Interviewer: The target is a DUF309 domain-containing protein from Alphaproteobacteria, possibly one domain of it: MSAEALAMSPAFIAGTDFFENGFFWEAHEVWEAVWMACPPNSAEHRFVQALIQLANAELKLAMDKPHAAMRLCAIAEGHLSEAALSGRKDVLGVSVSWLEGAIGQCRDRATKPARSAL
The starting binder is an 82-residue minibinder: MSFEEKLKSYIQRLKKLLRGMPPETKEVIGEILLERLERRAENMGPDDSEEDKFWFIRSIGFLRELLEIIKENRRRRRRRRR

Predicted complex (target, then binder):
């Protein structure tokens, strides 16, 4: 499937809507279908992998598993770094810097002292 | 918030988001979720973690609500075509 077709696909757009509204499991489910449609070893493939792992990290935080969330954020950062090797600022119409920020926010929540159990 | 209040809030928020999506998008989501749920059901066993069981049960609830919305949309389209 072409990069333009993937960016405009209902599954990709729905995944973004789910994620922005805090439906991380739902985002993960539909983004995996997008990932399977990406060309192997493409920037798009790596970028969607990063999105999926970010959604997984957010799920682990929702389940009070911050160590697992930290590991998944690191994995997501690795995939994003690979997707950004070409110097592109956007992949599938989504900003690389936005995804960097989203991963960072997830990681910060996993480590913040404001979690009272600490 | 009680568990019942959290579940009710989740369902209402989800329904609101889904109803705002294009009908073709909801059908694509439904196809994806059904296929993935069927595969998950085939692979579930007594040794699955409590986390996996939790998400499996929640996914059934989500799919049920989505299918009701899709049925409503299909009935409306059929009435319009008459």
């Amino acid at each position: 499937m072409s990069a333009e077709a993937l960016a405009m696909s209902p599954a990709f757009i729905a995944g973004t809507d789910f994620f922005e509204n805090g439906f991380f499991w739902e985002a993960h489910e539909v983004w995996e279908a997008v990932w399977m449609a990406c060309p192997p070893n493409s920037a798009e493939h790596r970028f969607v992998q990063a999105l999926i792992q970010l959604a997984n990290a957010e799920l682990k935080l929702a389940m009070d598993k911050p160590h697992a969330a930290m590991r998944l954020c690191a994995i997501a950062e690795g995939h994003l770094s690979e997707a950004a090797l070409s110097g592109r600022k956007d992949v599938l119409g989504v900003s690389v810097s936005w995804l960097e920020g989203a991963i960072g926010q997830c990681r910060d929540r996993a480590t913040k002292p404001a979690r009272s159990a600490l | 918030m009680s568990f019942e209040e959290k579940l009710k809030s989740y369902i209402q928020r989800l329904k609101k988001l889904l109803r705002g999506m294009p009908p073709e998008t909801k059908e694509v989501i439904g196809e994806i979720l059904l296929e993935r749920l069927e595969r998950r059901a085939e692979n579930m066993g007594p040794d699955d973690s409590e986390e996996d069981k939790f998400w499996f049960i929640r996914s059934i609830g989500f799919l049920r609500e989505l299918l009701e919305i899709i049925k409503e949309n299909r009935r409306r389209r059929r009435r319009r075509r008459r």
Where do they meet?

Designer: On a mostly helical face of the target. Its greasy part includes Pro10, Ala14, Phe18, Phe23, Trp25, Val30, Leu59 and Met63. Around that sit acidic Glu26, Glu29 and Glu32, with basic Lys60 and Lys65 at one edge. The binder covers it with three helices. Helix 1 brings Tyr10, Arg13, Leu14, Leu17 and Leu18; helix 2 runs from Thr25 past Arg36; helix 3 adds Glu51, Trp55, Ser59 and Phe62. Every structure and every binding outcome here is calculated; none is a laboratory measurement.

Interviewer: The first design is S2T+V28T+E51D. Binder Ser2 has no steady contact with the target, Val28 on helix 2 rests against Pro10, and Glu51 on helix 3 pairs with Lys60 and Lys65 and touches Met63. Tighter, looser or the same?

Designer: Looser, by prediction, so the starting binder stays as the baseline. Thr2 still finds no partner and Thr28 keeps Pro10. Asp51 holds Met63 and Lys65 but loses Lys60. Aspartate is shorter than glutamate, which may explain the lost salt bridge, though three mutations arrive together and none can be blamed alone.

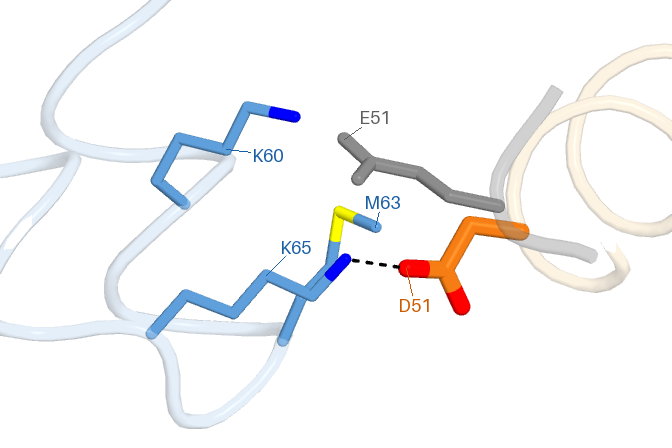
Close-up of E51D near the target's Lys60, Met63 and Lys65, with the old side chain gray, the new one orange and the target residues blue. Throughout, dashed lines are the polar contacts of just the one model drawn; the text goes by what most predictions agree on, which may be fewer bonds.

Interviewer: Next, Y10F+L17E, both on helix 1. Tyr10 packs against Phe23 and hydrogen-bonds to Glu26; Leu17 sits among Phe18, Asn21 and Phe23. Does this push affinity up or down?

Designer: Down, and by a large margin in the predictions. The baseline is unchanged. The model no longer finds a confident placement for the binder, so there are no new contacts to read. A likely factor is that Glu17 puts a charge among aromatic side chains, while Phe10 gives up the hydroxyl that tyrosine offers Glu26. The pair doesn't separate the two effects.

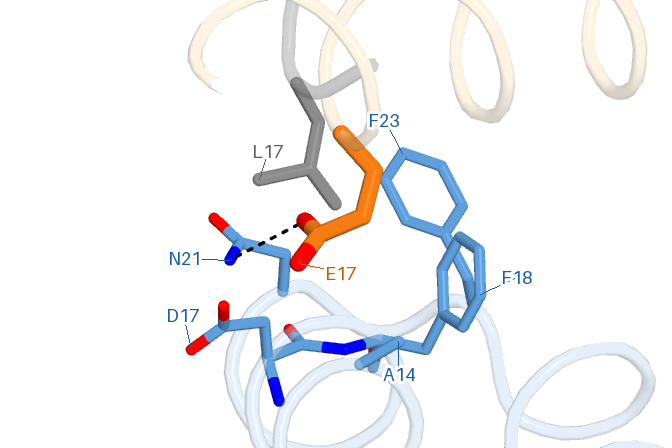
Close-up of L17E with the target's Ala14, Asp17, Phe18, Asn21 and Phe23.

Interviewer: Then V28T+L34I+D48A. Val28 touches Pro10, while Leu34 on helix 2 and Asp48 in a loop have no steady contact with the target. How does it compare with the baseline?

Designer: It probably outperforms it, so all three mutations carry forward. Thr28 still packs on Pro10, and Ile34 and Ala48 remain without target contacts. Elsewhere the model actually loses some: Leu33 from Trp25, Arg36 from its salt bridge with Glu32, and Glu51 from Met63. The contacts therefore don't explain the gain. What they do show is that threonine can replace valine against Pro10 without losing that contact.

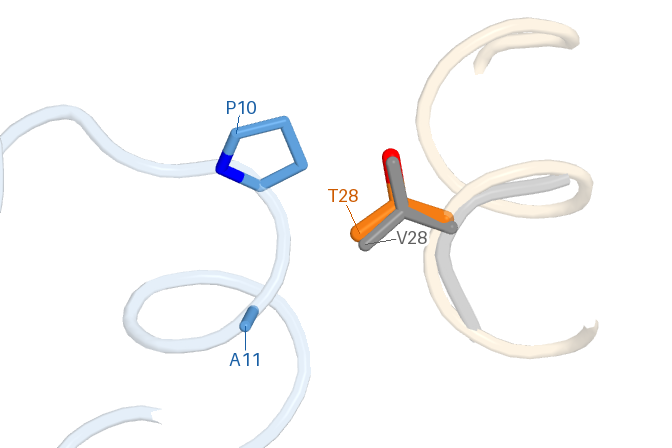
Close-up of V28T beside the target's Pro10 and Ala11.

Interviewer: On that new baseline, W55F. Trp55 on helix 3 packs on Trp25, Leu59 and Met63. Stronger or weaker?

Designer: Weaker, according to the prediction, and the baseline stands. Phe55 keeps Trp25 but loses Leu59 and Met63, and Glu51 loses its salt bridge with Lys60. Arg13 gains a hydrogen bond to the backbone of Asn21, and Arg36 regains its salt bridge with Glu32, yet the design still ranks lower. Phenylalanine is smaller than tryptophan, which probably accounts for the narrower coverage.

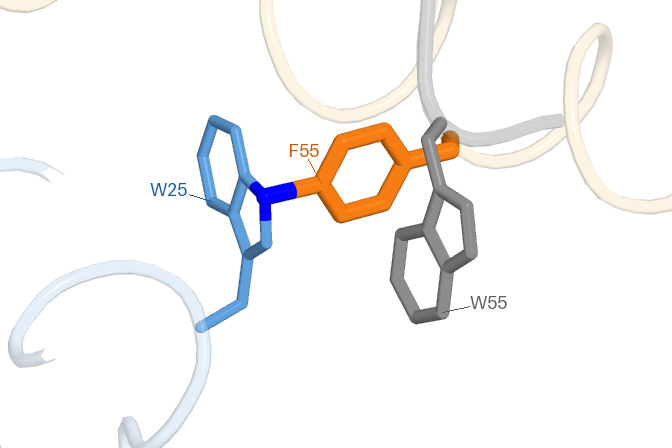
Close-up of W55F against the target's Trp25, with the old binder laid onto the new pose.

Interviewer: Now R13F+L17F, back on helix 1. Arg13 packs on Phe23, and Leu17 on Phe18, Asn21 and Phe23. What is the expected outcome?

Designer: Probably much diminished binding; the baseline holds. Again the modelled complex has no trustworthy arrangement. Both new side chains are greasy, so hydrophobicity alone evidently isn't enough here. The bulkier ring at position 17 may not fit where leucine does, but Arg13 changes too, so that remains a guess.

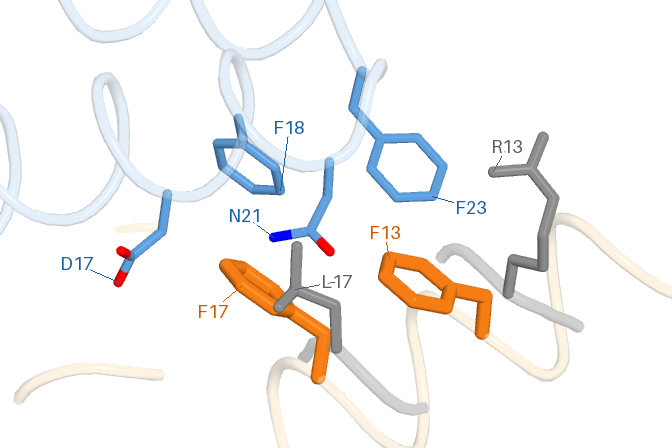
Close-up of R13F+L17F with the target's Asp17, Phe18, Asn21 and Phe23.

Interviewer: A single mutation next: E51K. In the baseline, Glu51 makes a salt bridge with Lys60. Is binding better or not?

Designer: Not. It's far worse in the predictions, and Glu51 stays. Lys51 rests on Met63, and Leu33 and Arg40 pick up Trp25 while Arg36 regains Glu32. In exchange, Trp55, Arg58 and Phe62 all let go of Trp25. The likely reason is charge: a lysine here faces the target's own lysines, where glutamate attracts them.

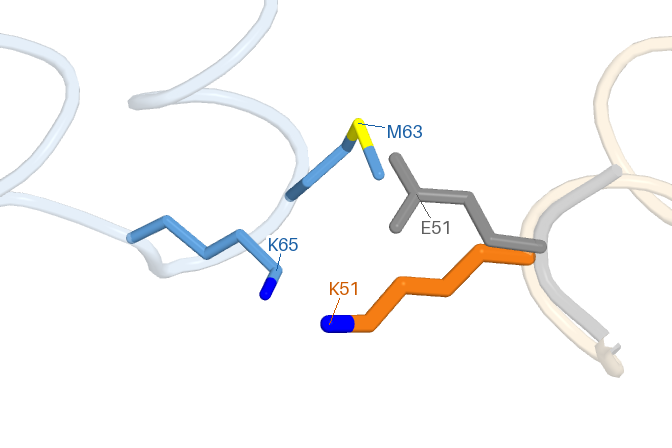
Close-up of E51K near the target's Met63 and Lys65, with the old binder laid onto the new pose.

Interviewer: Then E38K+W55L. Glu38 on helix 2 has no steady target contact, and Trp55 covers Trp25, Leu59 and Met63. Tighter, looser or the same?

Designer: Tighter, by prediction, and both mutations join the baseline. Leu55 keeps all three of tryptophan's partners, and Lys38 still touches nothing on the target. Tyr10 now also packs on Glu26, Arg40 on Trp25 and Glu51 on Met63, while Leu14 loses Phe18, and Arg58 and Phe62 lose Trp25. Leucine's compact, greasy side chain seems to suit this patch, but the pair doesn't show which mutation brings the gain.

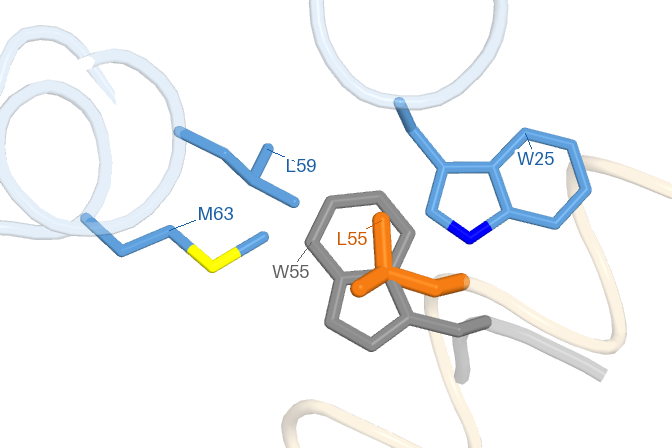
Close-up of W55L with the target's Trp25, Leu59 and Met63, with the old binder laid onto the new pose.

Interviewer: Now L17I+L37V+R40L. Leu17 packs on Phe18, Asn21 and Phe23. On helix 2, Leu37 only grazes Trp25, while Arg40 packs on Trp25 and pairs with Glu29. Up or down?

Designer: Down, the model suggests, so the baseline doesn't move. Ile17 keeps its partners and adds Asp17, but Val37 loses its slight touch. Leu40 makes only a marginal contact with Trp25 and has no link to Glu29. Ile29 also loses Val30, and Glu51 loses Lys60, though Arg36 gains Glu32. A neutral leucine can't pair with an acid, which may be part of the cost; the three mutations aren't separated.

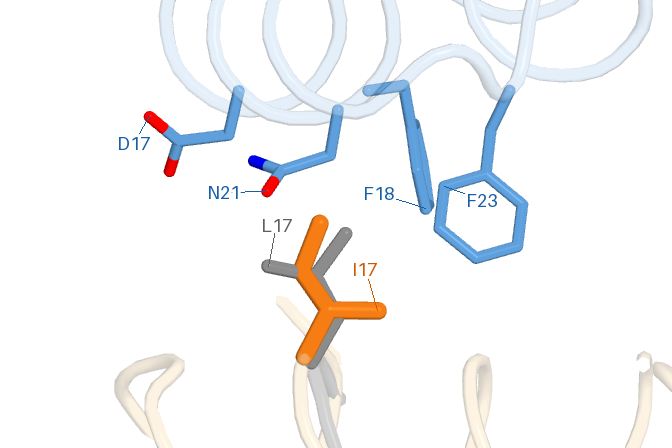
Close-up of L17I with the target's Asp17, Phe18, Asn21 and Phe23.

Interviewer: The next design is R36Q+E51K+F62Y. Arg36 packs on Glu29 and Glu32 and makes a salt bridge with Glu29. Glu51 pairs with Lys60 and Lys65 and touches Met63. Phe62 packs on Phe18 and Glu26. How does it compare?

Designer: It probably underperforms the baseline by a wide margin, and nothing is kept. Gln36 hydrogen-bonds to Glu29 but loses Glu32. Lys51 has only a faint contact with Met63. Tyr62 gains Trp25 and a hydrogen bond to Glu26 but leaves Phe18. Nearby, Leu55 loses Trp25 and Leu59, and Ser59 loses Trp25. Two of the three mutations remove charges that complement the target, a plausible reason, and E51K is also predicted to be harmful alone on the earlier baseline.

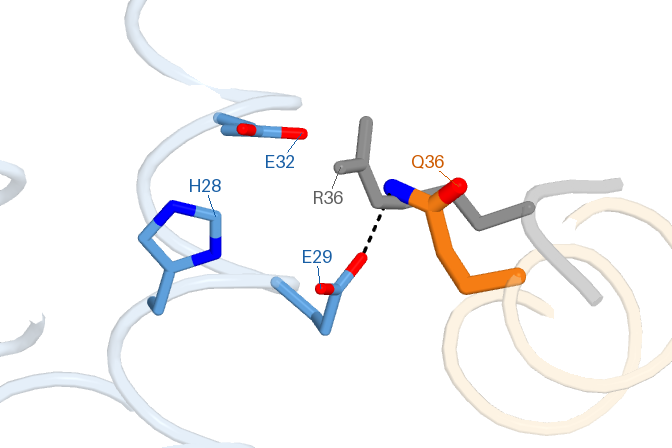
Close-up of R36Q near the target's His28, Glu29 and Glu32.

Interviewer: Something small: T25S. Thr25, at helix 2, packs on Pro10. Stronger or weaker?

Designer: Weaker, and the predicted drop is large. Threonine stays. Ser25 hardly reaches Pro10, although Arg36 gains a salt bridge with Glu32. Serine lacks threonine's methyl group, which fits the lost packing. Still, one thinned contact seems too little to explain so big a fall.

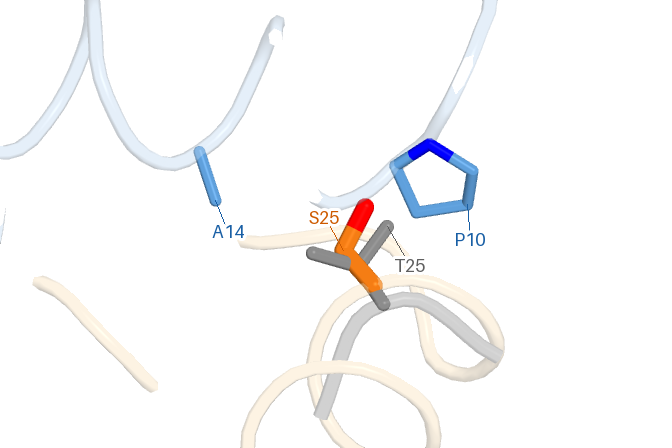
Close-up of T25S beside the target's Pro10 and Ala14.

Interviewer: Then R13Q+L14F+R36F. Arg13 and Leu14 both pack on Phe23, and Arg36 packs on Glu29 and Glu32 with a salt bridge to Glu29. What do you expect?

Designer: Probably strongly diminished binding, with the baseline retained. The model can't place this binder with confidence. Two positive charges disappear, and Phe36 cannot form a salt bridge with the glutamates, which is a reasonable suspicion for the loss. The combination doesn't say how much each mutation contributes.

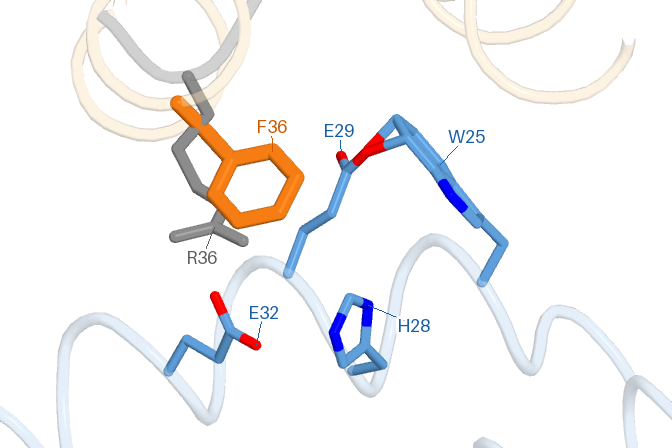
Close-up of R36F with the target's Trp25, His28, Glu29 and Glu32.

Interviewer: Y10P, alone. Tyr10 packs on Phe23 and Glu26 and hydrogen-bonds to Glu26. Better or not?

Designer: Not. The prediction is far worse, and Tyr10 remains. No dependable pose comes out. Proline has neither the aromatic ring nor the hydroxyl, and it tends to disrupt a helix, so both the contacts and the helix carrying them are probably at risk.

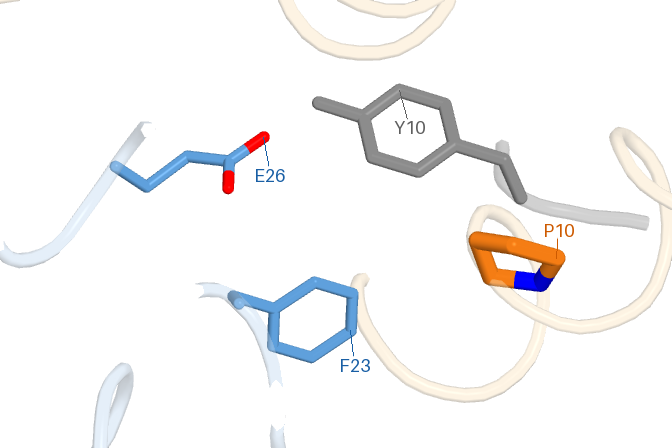
Close-up of Y10P with the target's Phe23 and Glu26.

Interviewer: Next, R13E+L17Q+T25K. Arg13 packs on Phe23, Leu17 on Phe18, Asn21 and Phe23, and Thr25 on Pro10. What's your verdict?

Designer: Looser, by a large predicted margin; the baseline stays put. Once more the binder has no reliable modelled position. All three replacements are polar or charged where the old residues pack on the target, which probably suits this surface poorly. Which one matters most is unresolved.

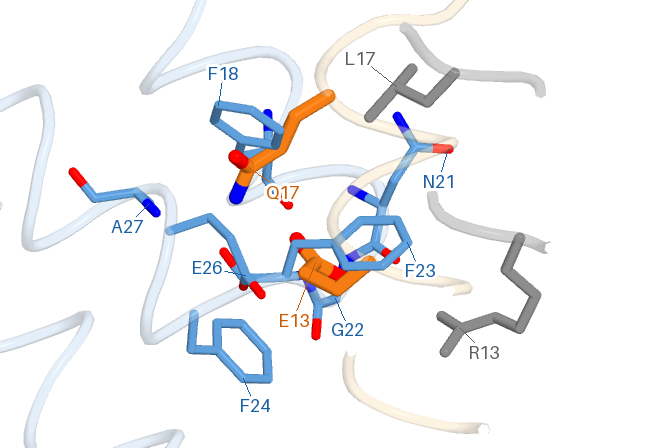
Close-up of R13E+L17Q, laid onto the earlier design's pose, with target residues including Phe18, Asn21, Phe23 and Glu26.

Interviewer: And L14V+L17K? Leu14 packs on Phe23, and Leu17 on Phe18, Asn21 and Phe23. Up or down?

Designer: Down, and steeply, in the model's estimate. Neither mutation is kept. The predicted pose is too uncertain to give contacts. Lys17 places a charge beside aromatic residues, a likely problem, while Val14 is a smaller side chain than leucine. The two aren't tested apart.

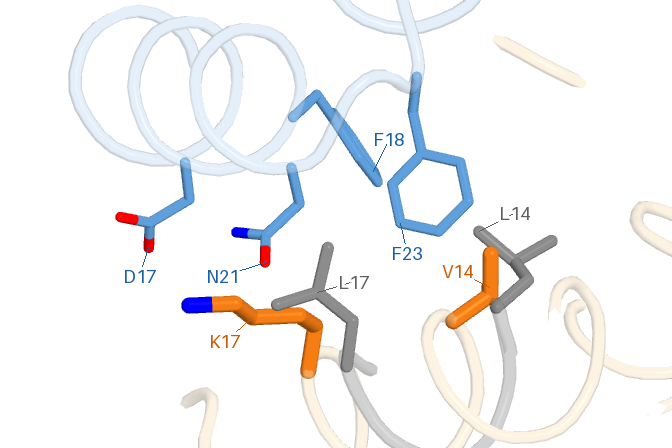
Close-up of L14V+L17K with the target's Asp17, Phe18, Asn21 and Phe23.

Interviewer: Now R40H on helix 2. Arg40 packs on Trp25 and makes a salt bridge with Glu29. How does it fare against the baseline?

Designer: It probably outperforms it, and His40 becomes part of the new baseline. Histidine packs on both Trp25 and Glu29 and hydrogen-bonds to Glu29. It is aromatic and polar at once, which may suit a tryptophan next to an acid. Here the mutation stands alone, so the predicted gain belongs to it.

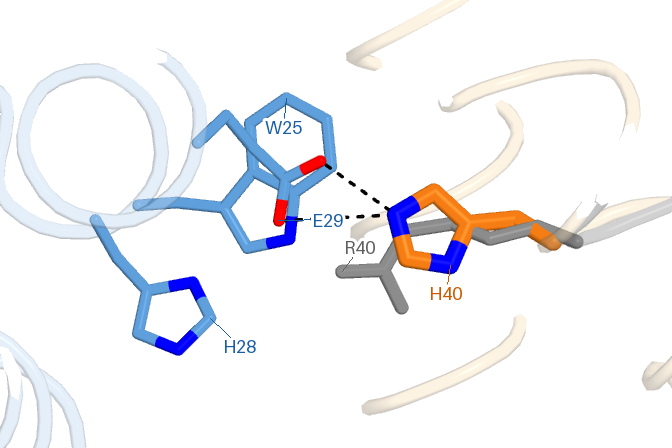
Close-up of R40H with the target's Trp25, His28 and Glu29.

Interviewer: On top of that, F3Y+L55F+F56L. Leu55 packs on Trp25, Leu59 and Met63; Phe3 and Phe56 have no steady target contact. Stronger or weaker?

Designer: Weaker, with a large predicted loss, so the baseline is unchanged. Phe55 keeps all three partners, and Tyr3 and Leu56 still touch nothing on the target. Leu17 gains Asp17, Leu33 gains Glu29 and Arg36 gains a salt bridge with Glu32. Against that, Arg36 stops packing on Glu32, His40 on Glu29 and Phe62 on Phe18. These mixed changes don't clearly explain the size of the drop.

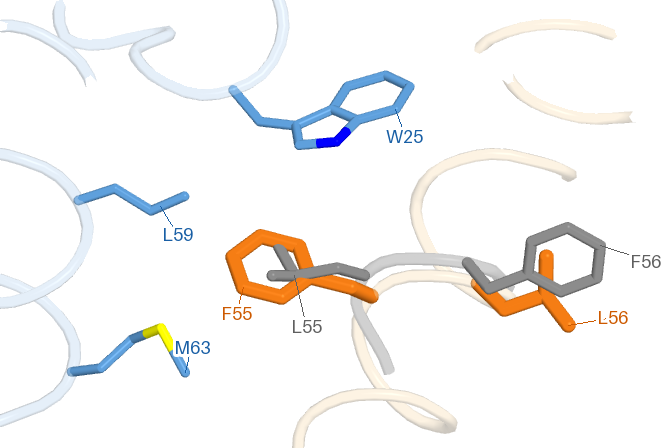
Close-up of L55F+F56L with the target's Trp25, Leu59 and Met63.

Interviewer: So which design ends up best?

Designer: The R40H design. It carries V28T, L34I, D48A, E38K, W55L and R40H, and it is predicted to bind far better than the starting binder. Its sequence: MSFEEKLKSYIQRLKKLLRGMPPETKETIGEILIERLKRHAENMGPDASEEDKFLFIRSIGFLRELLEIIKENRRRRRRRRR

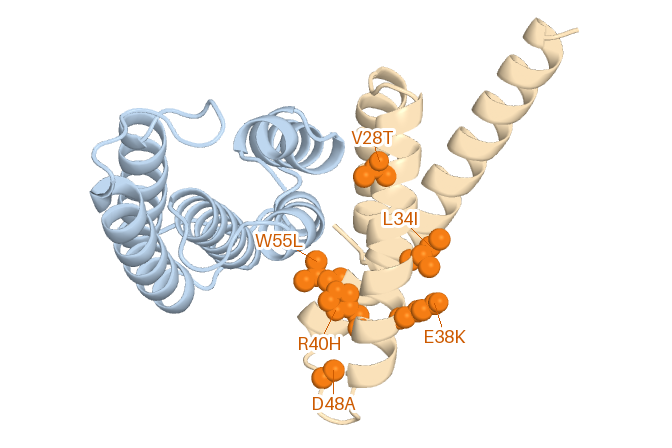
The whole final complex, with the target pale blue, the binder pale orange and the side chains that differ from the start shown as orange spheres.

Interviewer: What does this target want from a binder?

Designer: The predictions favor a greasy core with charges matched around it. On helix 1, keep Tyr10 for Phe23 and Glu26; proline there is predicted to be very harmful. Keep Leu17 against Phe18, Asn21 and Phe23. Glutamate, glutamine, lysine and phenylalanine all appear there in much weaker designs, and isoleucine in a milder loss, though always with other mutations. Arg13 and Leu14 also look worth keeping, with the same doubt.

On helix 2, position 25 favors threonine over serine against Pro10, while position 28 accepts threonine. Arg36 suits Glu29 and Glu32, though its replacements are never tested alone. Position 40 favors a side chain that can both pack on Trp25 and bond with Glu29, and histidine does this best here.

On helix 3, keep an acid at position 51 facing Lys60 and Lys65, preferably glutamate, and avoid lysine. Position 55 needs a greasy side chain for Trp25, Leu59 and Met63. Leucine appears in the best design, while phenylalanine does poorly, once alone in place of tryptophan and once alongside other mutations. Finally, a kept contact is no guarantee: some large predicted losses leave most of the interface looking intact.